Biochemist: The target is a tetratricopeptide repeat protein from Pseudomonadota: MRQVLEKLLQDGKDDALLRFTLGSICLQEADLETALAHVERAIAFDPDYSAAWKLRGAILHKLARFEEAIQVWREGRAVAERKGDLQAAKEIGVFLKRLERQCIAANRND

The starting nanobody, numbered sequentially along its chain, is: QVKLQESGGGLVQPGGSLRLSCASSVPLSSLTVMGWYRQAPGKQRELVAGIVSNRIKAYADSVKGRFTISRDDAKNTVFLQMNSLTTEDTAVYYCNALKLPGINAYDYWGQGTQVTVSS

Computed backbone of the complex, before any changes:
Amino acid sequence: MRQVLEKLLQDGKDDALLRFTLGSICLQEADLETALAHVERAIAFDPDYSAAWKLRGAILHKLARFEEAIQVWREGRAVAERKGDLQAAKEIGVFLKRLERQCIAANRND
Amino acid sequence: QVKLQESGGGLVQPGGSLRLSCASSVPLSSLTVMGWYRQAPGKQRELVAGIVSNRIKAYADSVKGRFTISRDDAKNTVFLQMNSLTTEDTAVYYCNALKLPGINAYDYWGQGTQVTVSS
């Protein structure tokens, strides 16, 4: 399926859903920098795309860029709350709290 | 679980037409992207056509103008109309769908249907 979406990009069919979908596929294929570039474009197309903020934080977490993942998930939770997407806000909040606790614990062990 | 079932393959003469069908076990509206791939003996599987929800389509250069992908949401079915067939179109044709129920993508494949273009 990645080939279909990349063909659509080549043909100029660029939008938030296409970029988000490519970001998800690339993350699953462990193509993490490509995944990040795609999801950042998705957010540029639609800054209110709650799922894209969640995905961006997940990619950064997989890259072990934890402070950036925290910042992105804080922003993404705020976006989800403003648009009334309570499910996305709850899911992002769980990921955010867990990562914040991990970062505190890691600092204490240094 | 998404199940995809292809039908409509068979033997056809060069210059002929054939219509493939891919029935989905779930509503097409729950699938992000559907498409057709093909694999000829000794070759890699290649994209034929793809359809993103509602109206956005892609075609391989080798089939543009001859093949048309379409969907019928009421029948949960995606179609591939193949016109002006040549022997180079002989392959197993696979239906493929992507489901995106969150941030995770899931690929589903049919078992394939044989298309043979021969005089």
């Amino acid at each position: 399926m990645r080939q279909v979406l990349e063909k659509l990009l080549q043909d100029g069919k660029d939008d938030a859903l296409l970029r988000f979908t490519l970001g998800s596929i690339c993350l699953q294929e462990a193509d993490l920098e490509t995944a990040l570039a795609h999801v950042e474009r998705a957010i540029a197309f639609d800054p209110d795309y709650s799922a894209a903020w969640k995905l961006r934080g997940a990619i950064l977490h997989k890259l072990a860029r934890f402070e950036e993942a925290i910042q992105v998930w804080r922003e993404g939770r705020a976006v989800a709350e403003r648009k009334g997407d309570l499910q996305a806000a709850k899911e992002i909040g769980v990921f955010l709290k867990r990562l914040e606790r991990q970062c505190i614990a890691a600092n204490r062990n240094d | 679980q998404v199940k995809l079932q292809e039908s409509g393959g068979g033997l056809v003469q060069p210059g002929g037409s054939l219509r493939l069908s891919c029935a989905s076990s779930v509503p097409l509206s729950s699938l992000t992207v559907m498409g057709w791939y093909r694999q000829a003996p000794g070759k890699q599987r290649e994209l034929v056509a793809g359809i993103v929800s509602n109206r956005i389509k892609a075609y391989a250069d080798s089939v543009k103008g001859r093949f048309t992908i379409s969907r019928d949401d009421a029948k949960n079915t995606v179609f591939l109309q193949m016109n002006s067939l040549t022997t180079e179109d002989t392959a197993v044709y696979y239906c493929n769908a992507l489901k995106l129920p969150g941030i995770n993508a899931y690929d589903y494949w049919g078992q394939g249907t044989q298309v043979t273009v021969s005089s």

Structural biologist: All structures and binding outcomes here are computed predictions rather than measurements.

Biochemist: The first trial is K57G, in CDR2. True or false: the variant and the starting design are predicted to bind about equally?

Structural biologist: True. The binder's Lys57 only grazes the target's Leu8, as does glycine, so the long side chain seems to contribute little. The neighbouring Ile56 loses its contact with Leu8 at no apparent cost. The starting sequence remains the working design.

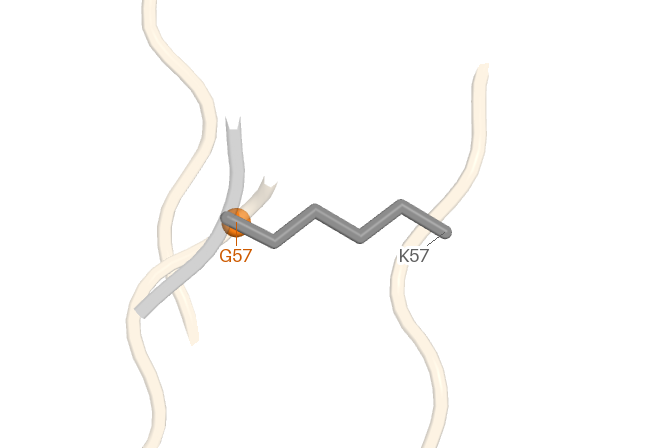
K57G in close-up, with the old side chain gray and the new orange; target residues are blue in these views, but none is near enough here. Only one of the repeated predictions is pictured each time, with dashes for its possible hydrogen bonds; the description keeps to bonds found in a majority of the models.

Biochemist: After A58K, also in CDR2, is predicted binding stronger or weaker?

Structural biologist: Much weaker, so the swap is dropped. Ala58 nestles against the target's Lys7 and Leu8, whereas the lysine variant cannot be placed reliably on the target. A long, positive side chain may be both crowded there and repelled by Lys7.

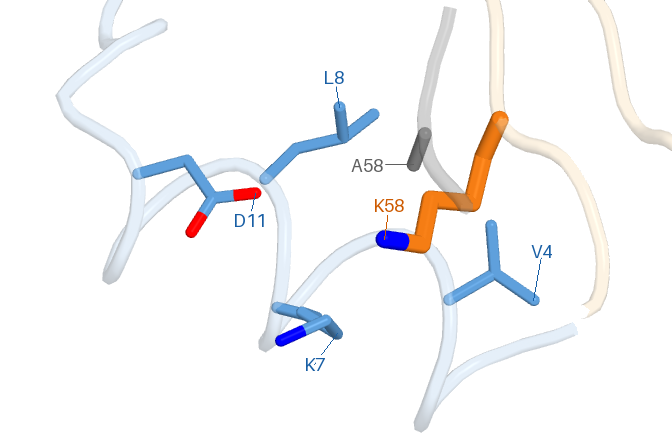
A58K beside the target's Val4, Lys7, Leu8 and Asp11.

Biochemist: Does I103R, in CDR3, reduce the binder's predicted hold?

Structural biologist: Yes, and we keep isoleucine. It lies against the target's Phe20, Lys54 and Leu55, while its backbone hydrogen-bonds to Ser24. Arginine yields no trustworthy model of the complex. I infer that this largely greasy patch, with a lysine of its own, is a poor home for a positive charge.

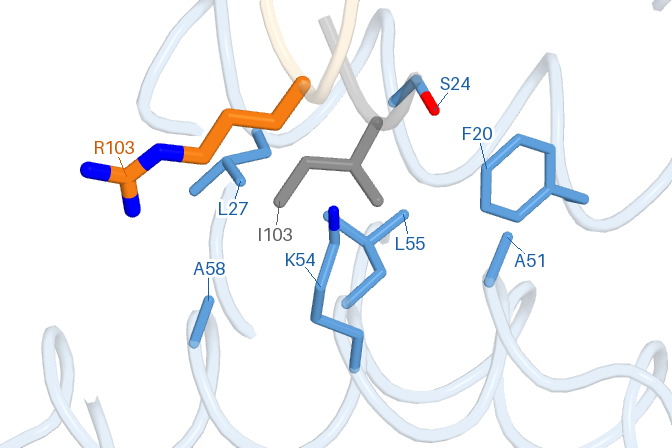
I103R with the target's Phe20, Ser24, Leu27, Ala51, Lys54, Leu55 and Ala58.

Biochemist: Take T32V, in CDR1. Is it fair to expect about the same binding as the working design?

Structural biologist: Yes, the prediction is about level. Thr32 brushes the target's Thr21, and valine, with a methyl in place of the hydroxyl, sits against it more fully. Meanwhile the binder's Ile103 loses contact with the target's Lys54. With no net gain, threonine stays.

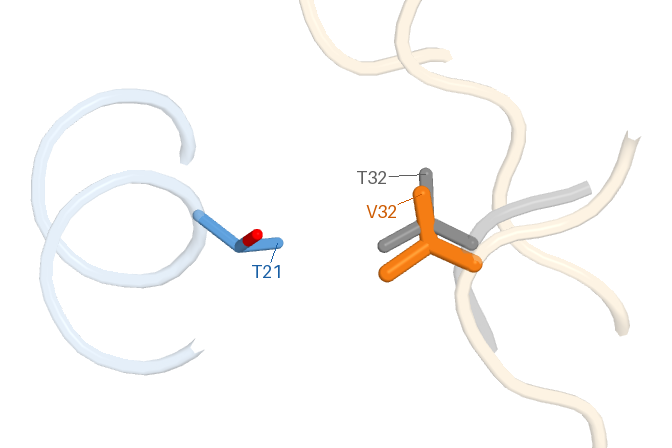
T32V next to the target's Thr21.

Biochemist: With D107E, in CDR3, does the modelled binder bind more or less avidly?

Structural biologist: More avidly, it seems. Asp107 hardly reaches the target's Met1, but glutamate hydrogen-bonds to that residue's backbone. The extra methylene probably supplies the reach while preserving the charge. Glu107 joins the working design.

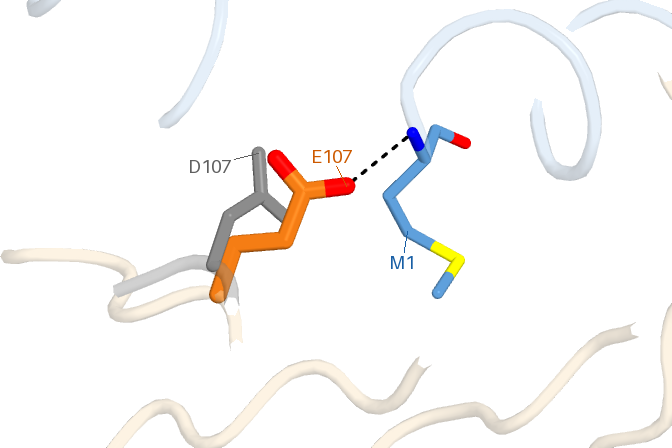
D107E next to the target's Met1.

Biochemist: Does A58W loosen the predicted grip?

Structural biologist: Yes, greatly. Alanine's fit against the target's Lys7 and Leu8 gives way to a complex too uncertain to interpret. Tryptophan is uncharged, so charge repulsion cannot be the only hazard at this position. Lack of room is the likelier common cause, and alanine stays.

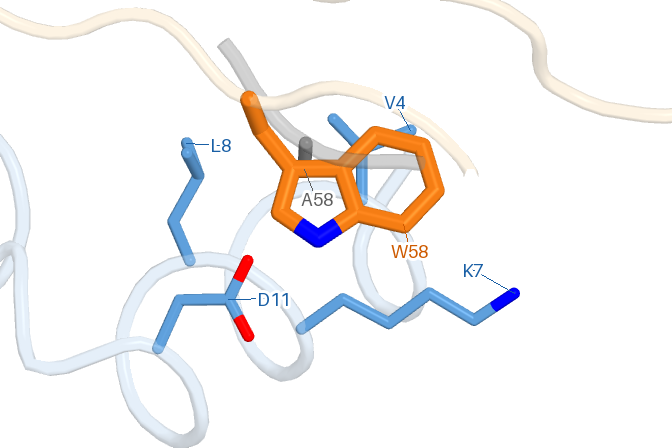
A58W among the target's Val4, Lys7, Leu8 and Asp11.

Biochemist: Then A58E. True or false: it matches the working design in predicted binding?

Structural biologist: False; it is predicted to bind worse, though the drop is smaller than with lysine or tryptophan. Glutamate keeps alanine's contacts with the target's Lys7 and Leu8, adds Val4, and forms salt bridges with Lys7 and Lys13. But it also approaches the target's negative Asp11. In the binder's framework, Tyr37 loses the target's Val4, and Leu47 loses Gln3 and Lys7. The salt bridges apparently cannot pay for that repulsion and lost packing, so we keep alanine.

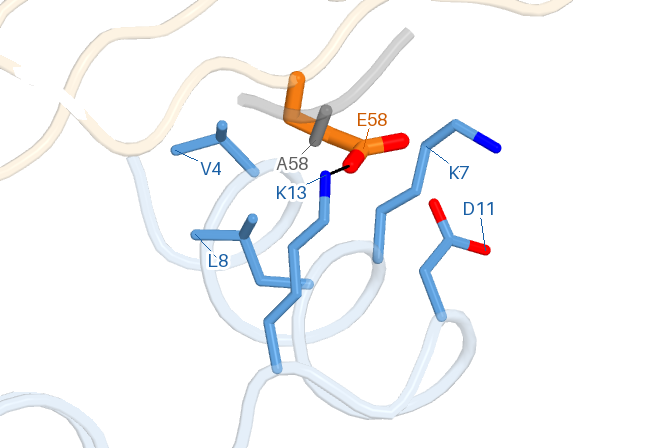
A58E with the target's Val4, Lys7, Leu8, Asp11 and Lys13.

Biochemist: Next door is Y59K. Does predicted binding rise or fall?

Structural biologist: It falls sharply, and the swap is discarded. Tyrosine and lysine both just skim the target's Lys7, and the binder's Ile56 even gains contact with the target's Lys13. These contacts do not explain the loss.

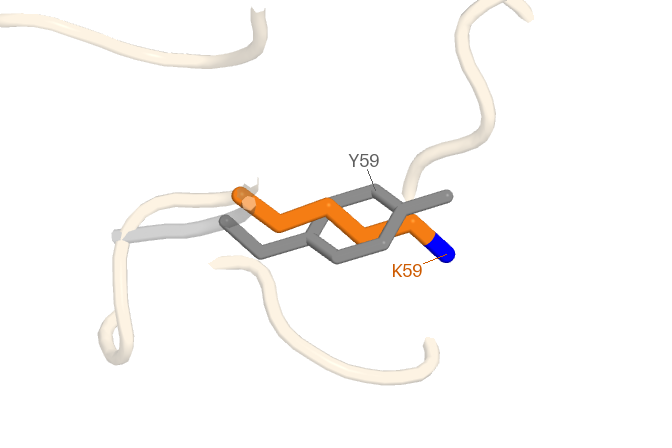
Y59K, with no target residue close enough to draw.

Biochemist: Does Y59W weaken the modelled hold?

Structural biologist: Yes, severely. Tryptophan, like tyrosine, has only a glancing contact with the target's Lys7. The binder's Arg55 gains a salt bridge to the target's Asp15, while its Tyr37 and Leu47 come away from Val4 and Lys7, respectively. Since both a charged and an aromatic replacement fare badly, Tyr59 may support the binder's own shape, though that is only an inference. It stays.

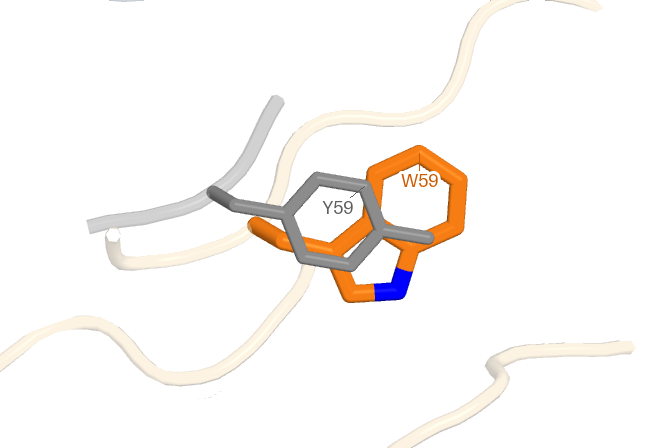
Y59W, with no target residue within drawing range.

Biochemist: Suppose I claim that K57Q leaves predicted binding about where it is. True or false?

Structural biologist: True. In this working design Lys57 lightly touches the target's Leu8 and Lys13, and glutamine retains only the touch on Leu8. The binder's Leu47 also loses the target's Lys7. As with glycine, the positive charge looks dispensable, but removing it gains nothing, so lysine remains.

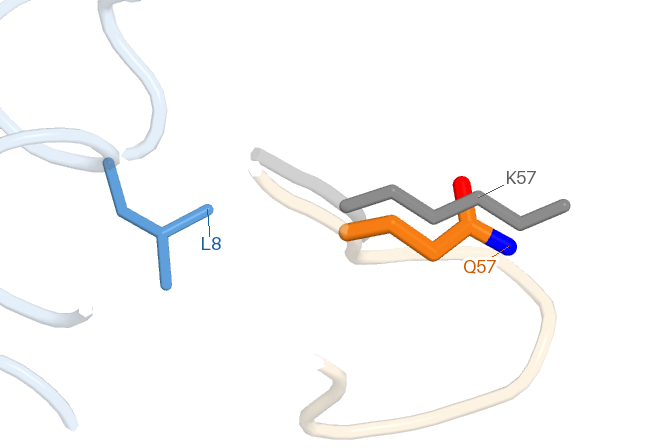
K57Q near the target's Leu8.

Biochemist: After A105P, in CDR3, is the binder expected to bind more or less tightly?

Structural biologist: More tightly. Ala105 makes backbone hydrogen bonds to the target's Ser24 and Gln28. Proline, which has no backbone NH, keeps only the bond to Gln28, but its ring settles against Ser24, Ile25 and Gln28. The binder's Leu47 loses contact with the target's Lys7. The new packing, perhaps helped by a stiffer loop, seems to outweigh those losses. Pro105 is carried forward alongside Glu107.

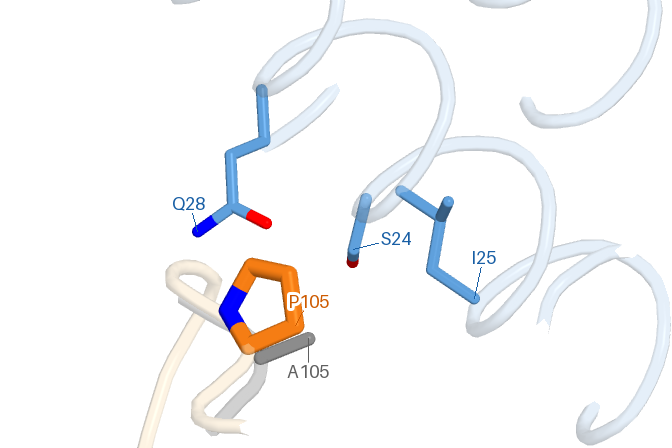
A105P against the target's Ser24, Ile25 and Gln28.

Biochemist: Does L98F, in the same loop, reduce the predicted hold?

Structural biologist: Yes, by a wide margin. Leu98 fits against the target's Met1 and Ile25, and with phenylalanine no dependable binding arrangement emerges. Both side chains are hydrophobic, so I suspect the larger, rigid ring is the wrong shape for the space. Leucine stays.

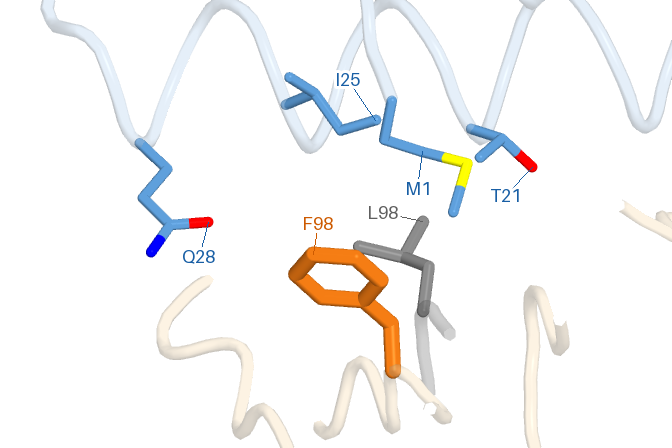
L98F among the target's Met1, Thr21, Ile25 and Gln28.

Biochemist: Now Y106F, also in CDR3. Would you call it equal to the working design in predicted binding?

Structural biologist: Yes, roughly. Neither ring makes lasting contact with the target, so the hydroxyl seems unimportant to the interface. The binder's Lys64 is no longer close to the target's like-charged Lys7, but that brings no evident benefit. We retain tyrosine.

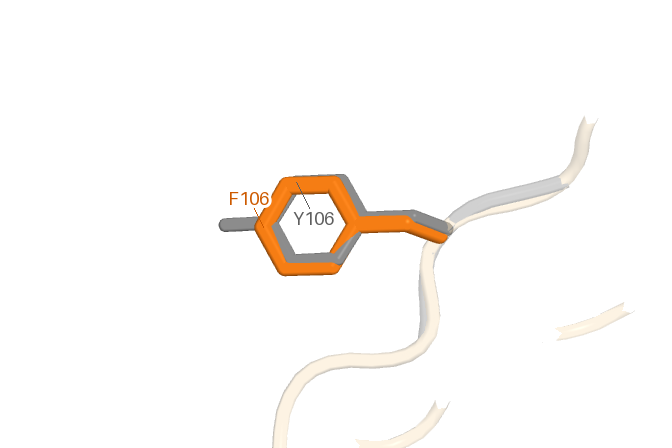
Y106F, with no target residue near enough to show.

Biochemist: With I56L, in CDR2, is modelled binding stronger or weaker?

Structural biologist: Apparently neither. Ile56 rests on the target's Leu8, and leucine reaches both Leu8 and Lys13. The binder's Val33 trades the target's Leu5 for Val4, while its Tyr37 loses Val4. This looks like a reshuffling of similar hydrophobic contacts, and the working design is unchanged.

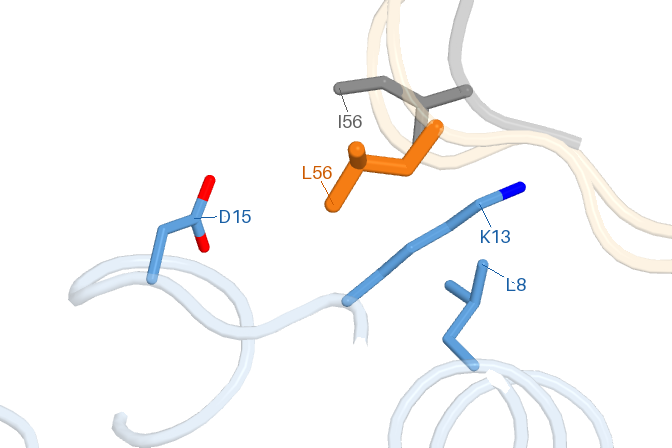
I56L with the target's Leu8, Lys13 and Asp15.

Biochemist: Does K57L lessen the predicted grip?

Structural biologist: Yes. Where lysine only grazes the target's Leu8, leucine lies against Leu5, Leu17, Leu18 and Thr21, but the binder now sits differently on the target. Glycine and glutamine are tolerated here, so losing the charge is unlikely to be the cause. A greasy side chain may instead encourage another, poorer arrangement. We keep lysine.

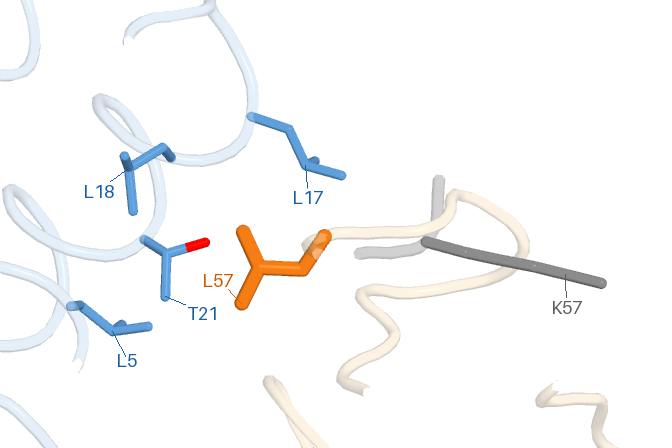
K57L with the target's Leu5, Leu17, Leu18 and Thr21, the old binder superimposed on the new pose.

Biochemist: T32V comes up again, now with Pro105 and Glu107 present. True or false: predicted binding is about equal with and without it?

Structural biologist: True. Valine again turns a faint touch on the target's Thr21 into closer packing, this time with no loss elsewhere. That contact seems to be worth little, and threonine stays.

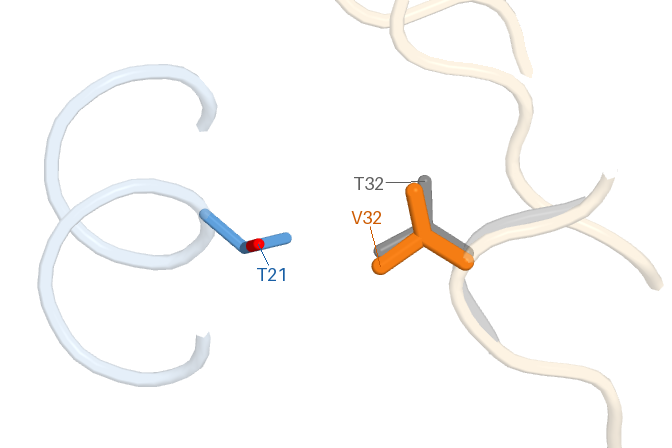
T32V in the updated binder, beside the target's Thr21.

Biochemist: After S30R, in CDR1, does predicted binding go up or down?

Structural biologist: It looks unchanged. Neither serine nor arginine engages the target consistently, so the added length and charge apparently find no partner. The swap is not kept.

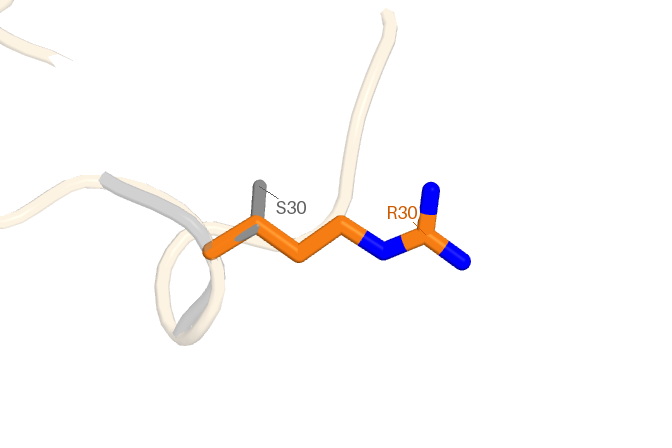
S30R, with no target residue close enough to appear.

Biochemist: Does P101E, in CDR3, reduce the predicted hold?

Structural biologist: No, the modelled hold becomes firmer, and Glu101 is kept. Neither proline nor glutamate makes persistent contact with the target, so the contacts do not explain the gain. A change in loop flexibility or overall charge is possible, but speculative.

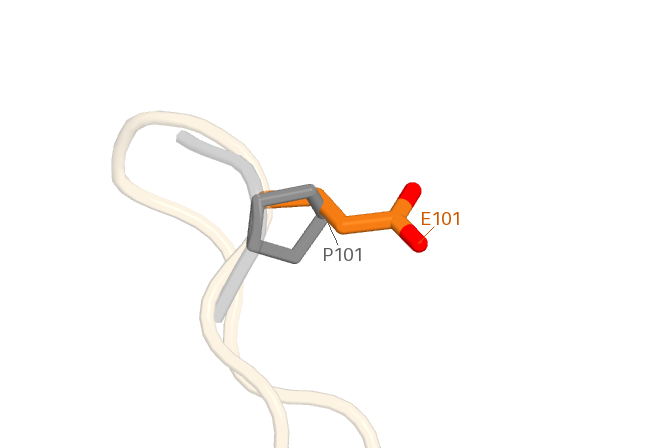
P101E, with no target residue near enough to draw.

Biochemist: Which design is best overall?

Structural biologist: The one carrying D107E, A105P and P101E, all in CDR3. It is predicted to bind far better than the starting design, and its interface is modelled with confidence. Its sequence is: QVKLQESGGGLVQPGGSLRLSCASSVPLSSLTVMGWYRQAPGKQRELVAGIVSNRIKAYADSVKGRFTISRDDAKNTVFLQMNSLTTEDTAVYYCNALKLEGINPYEYWGQGTQVTVSS

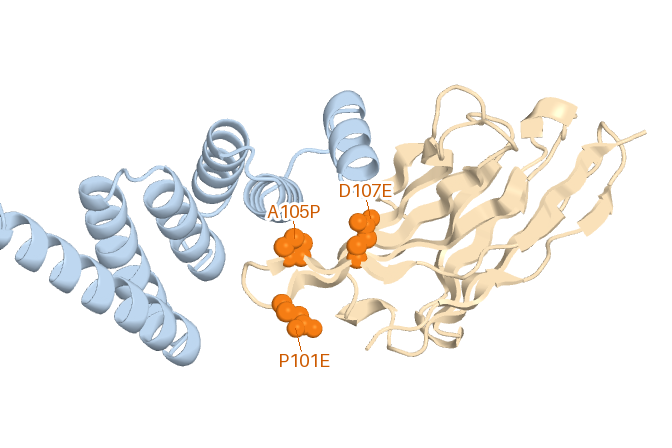
The whole final complex, with the target pale blue, the binder pale orange and the side chains that differ from the start as orange spheres.

Biochemist: So what does this target want from a binder?

Structural biologist: The predictions favor close-fitting hydrophobic side chains on its helices, supported by well-placed polar groups. Along the target's first helix, the binder's Val33 covers Met1 and Leu5, Leu47 covers Gln3 and Val4, and Ile56 meets Leu8, as leucine also can. The binder's small Ala58 fits against Lys7 and Leu8, and its acidic Asp61 pairs with Lys7. The target's Met1 is a hub: the binder's Asn96 and Leu98 lie against it, and Tyr37 and Glu107 hydrogen-bond to its backbone, with glutamate preferred over the shorter aspartate.

Farther along the target, CDR3 supplies aliphatic packing: Leu98 against Ile25, Leu100 against Phe20 and Thr21, Ile103 against Phe20, Lys54 and Leu55, and Pro105 against Ser24, Ile25 and Gln28. The predictions also favor Glu101 and Tyr59 in the binder, for reasons direct contacts do not reveal.

The swaps tried at binder positions 30, 32 and 106 make little predicted difference. The models argue against bulk or charge at 58, phenylalanine at 98, arginine at 103, leucine at 57, and lysine or tryptophan at 59. They favor new contacts only where the existing fit largely survives.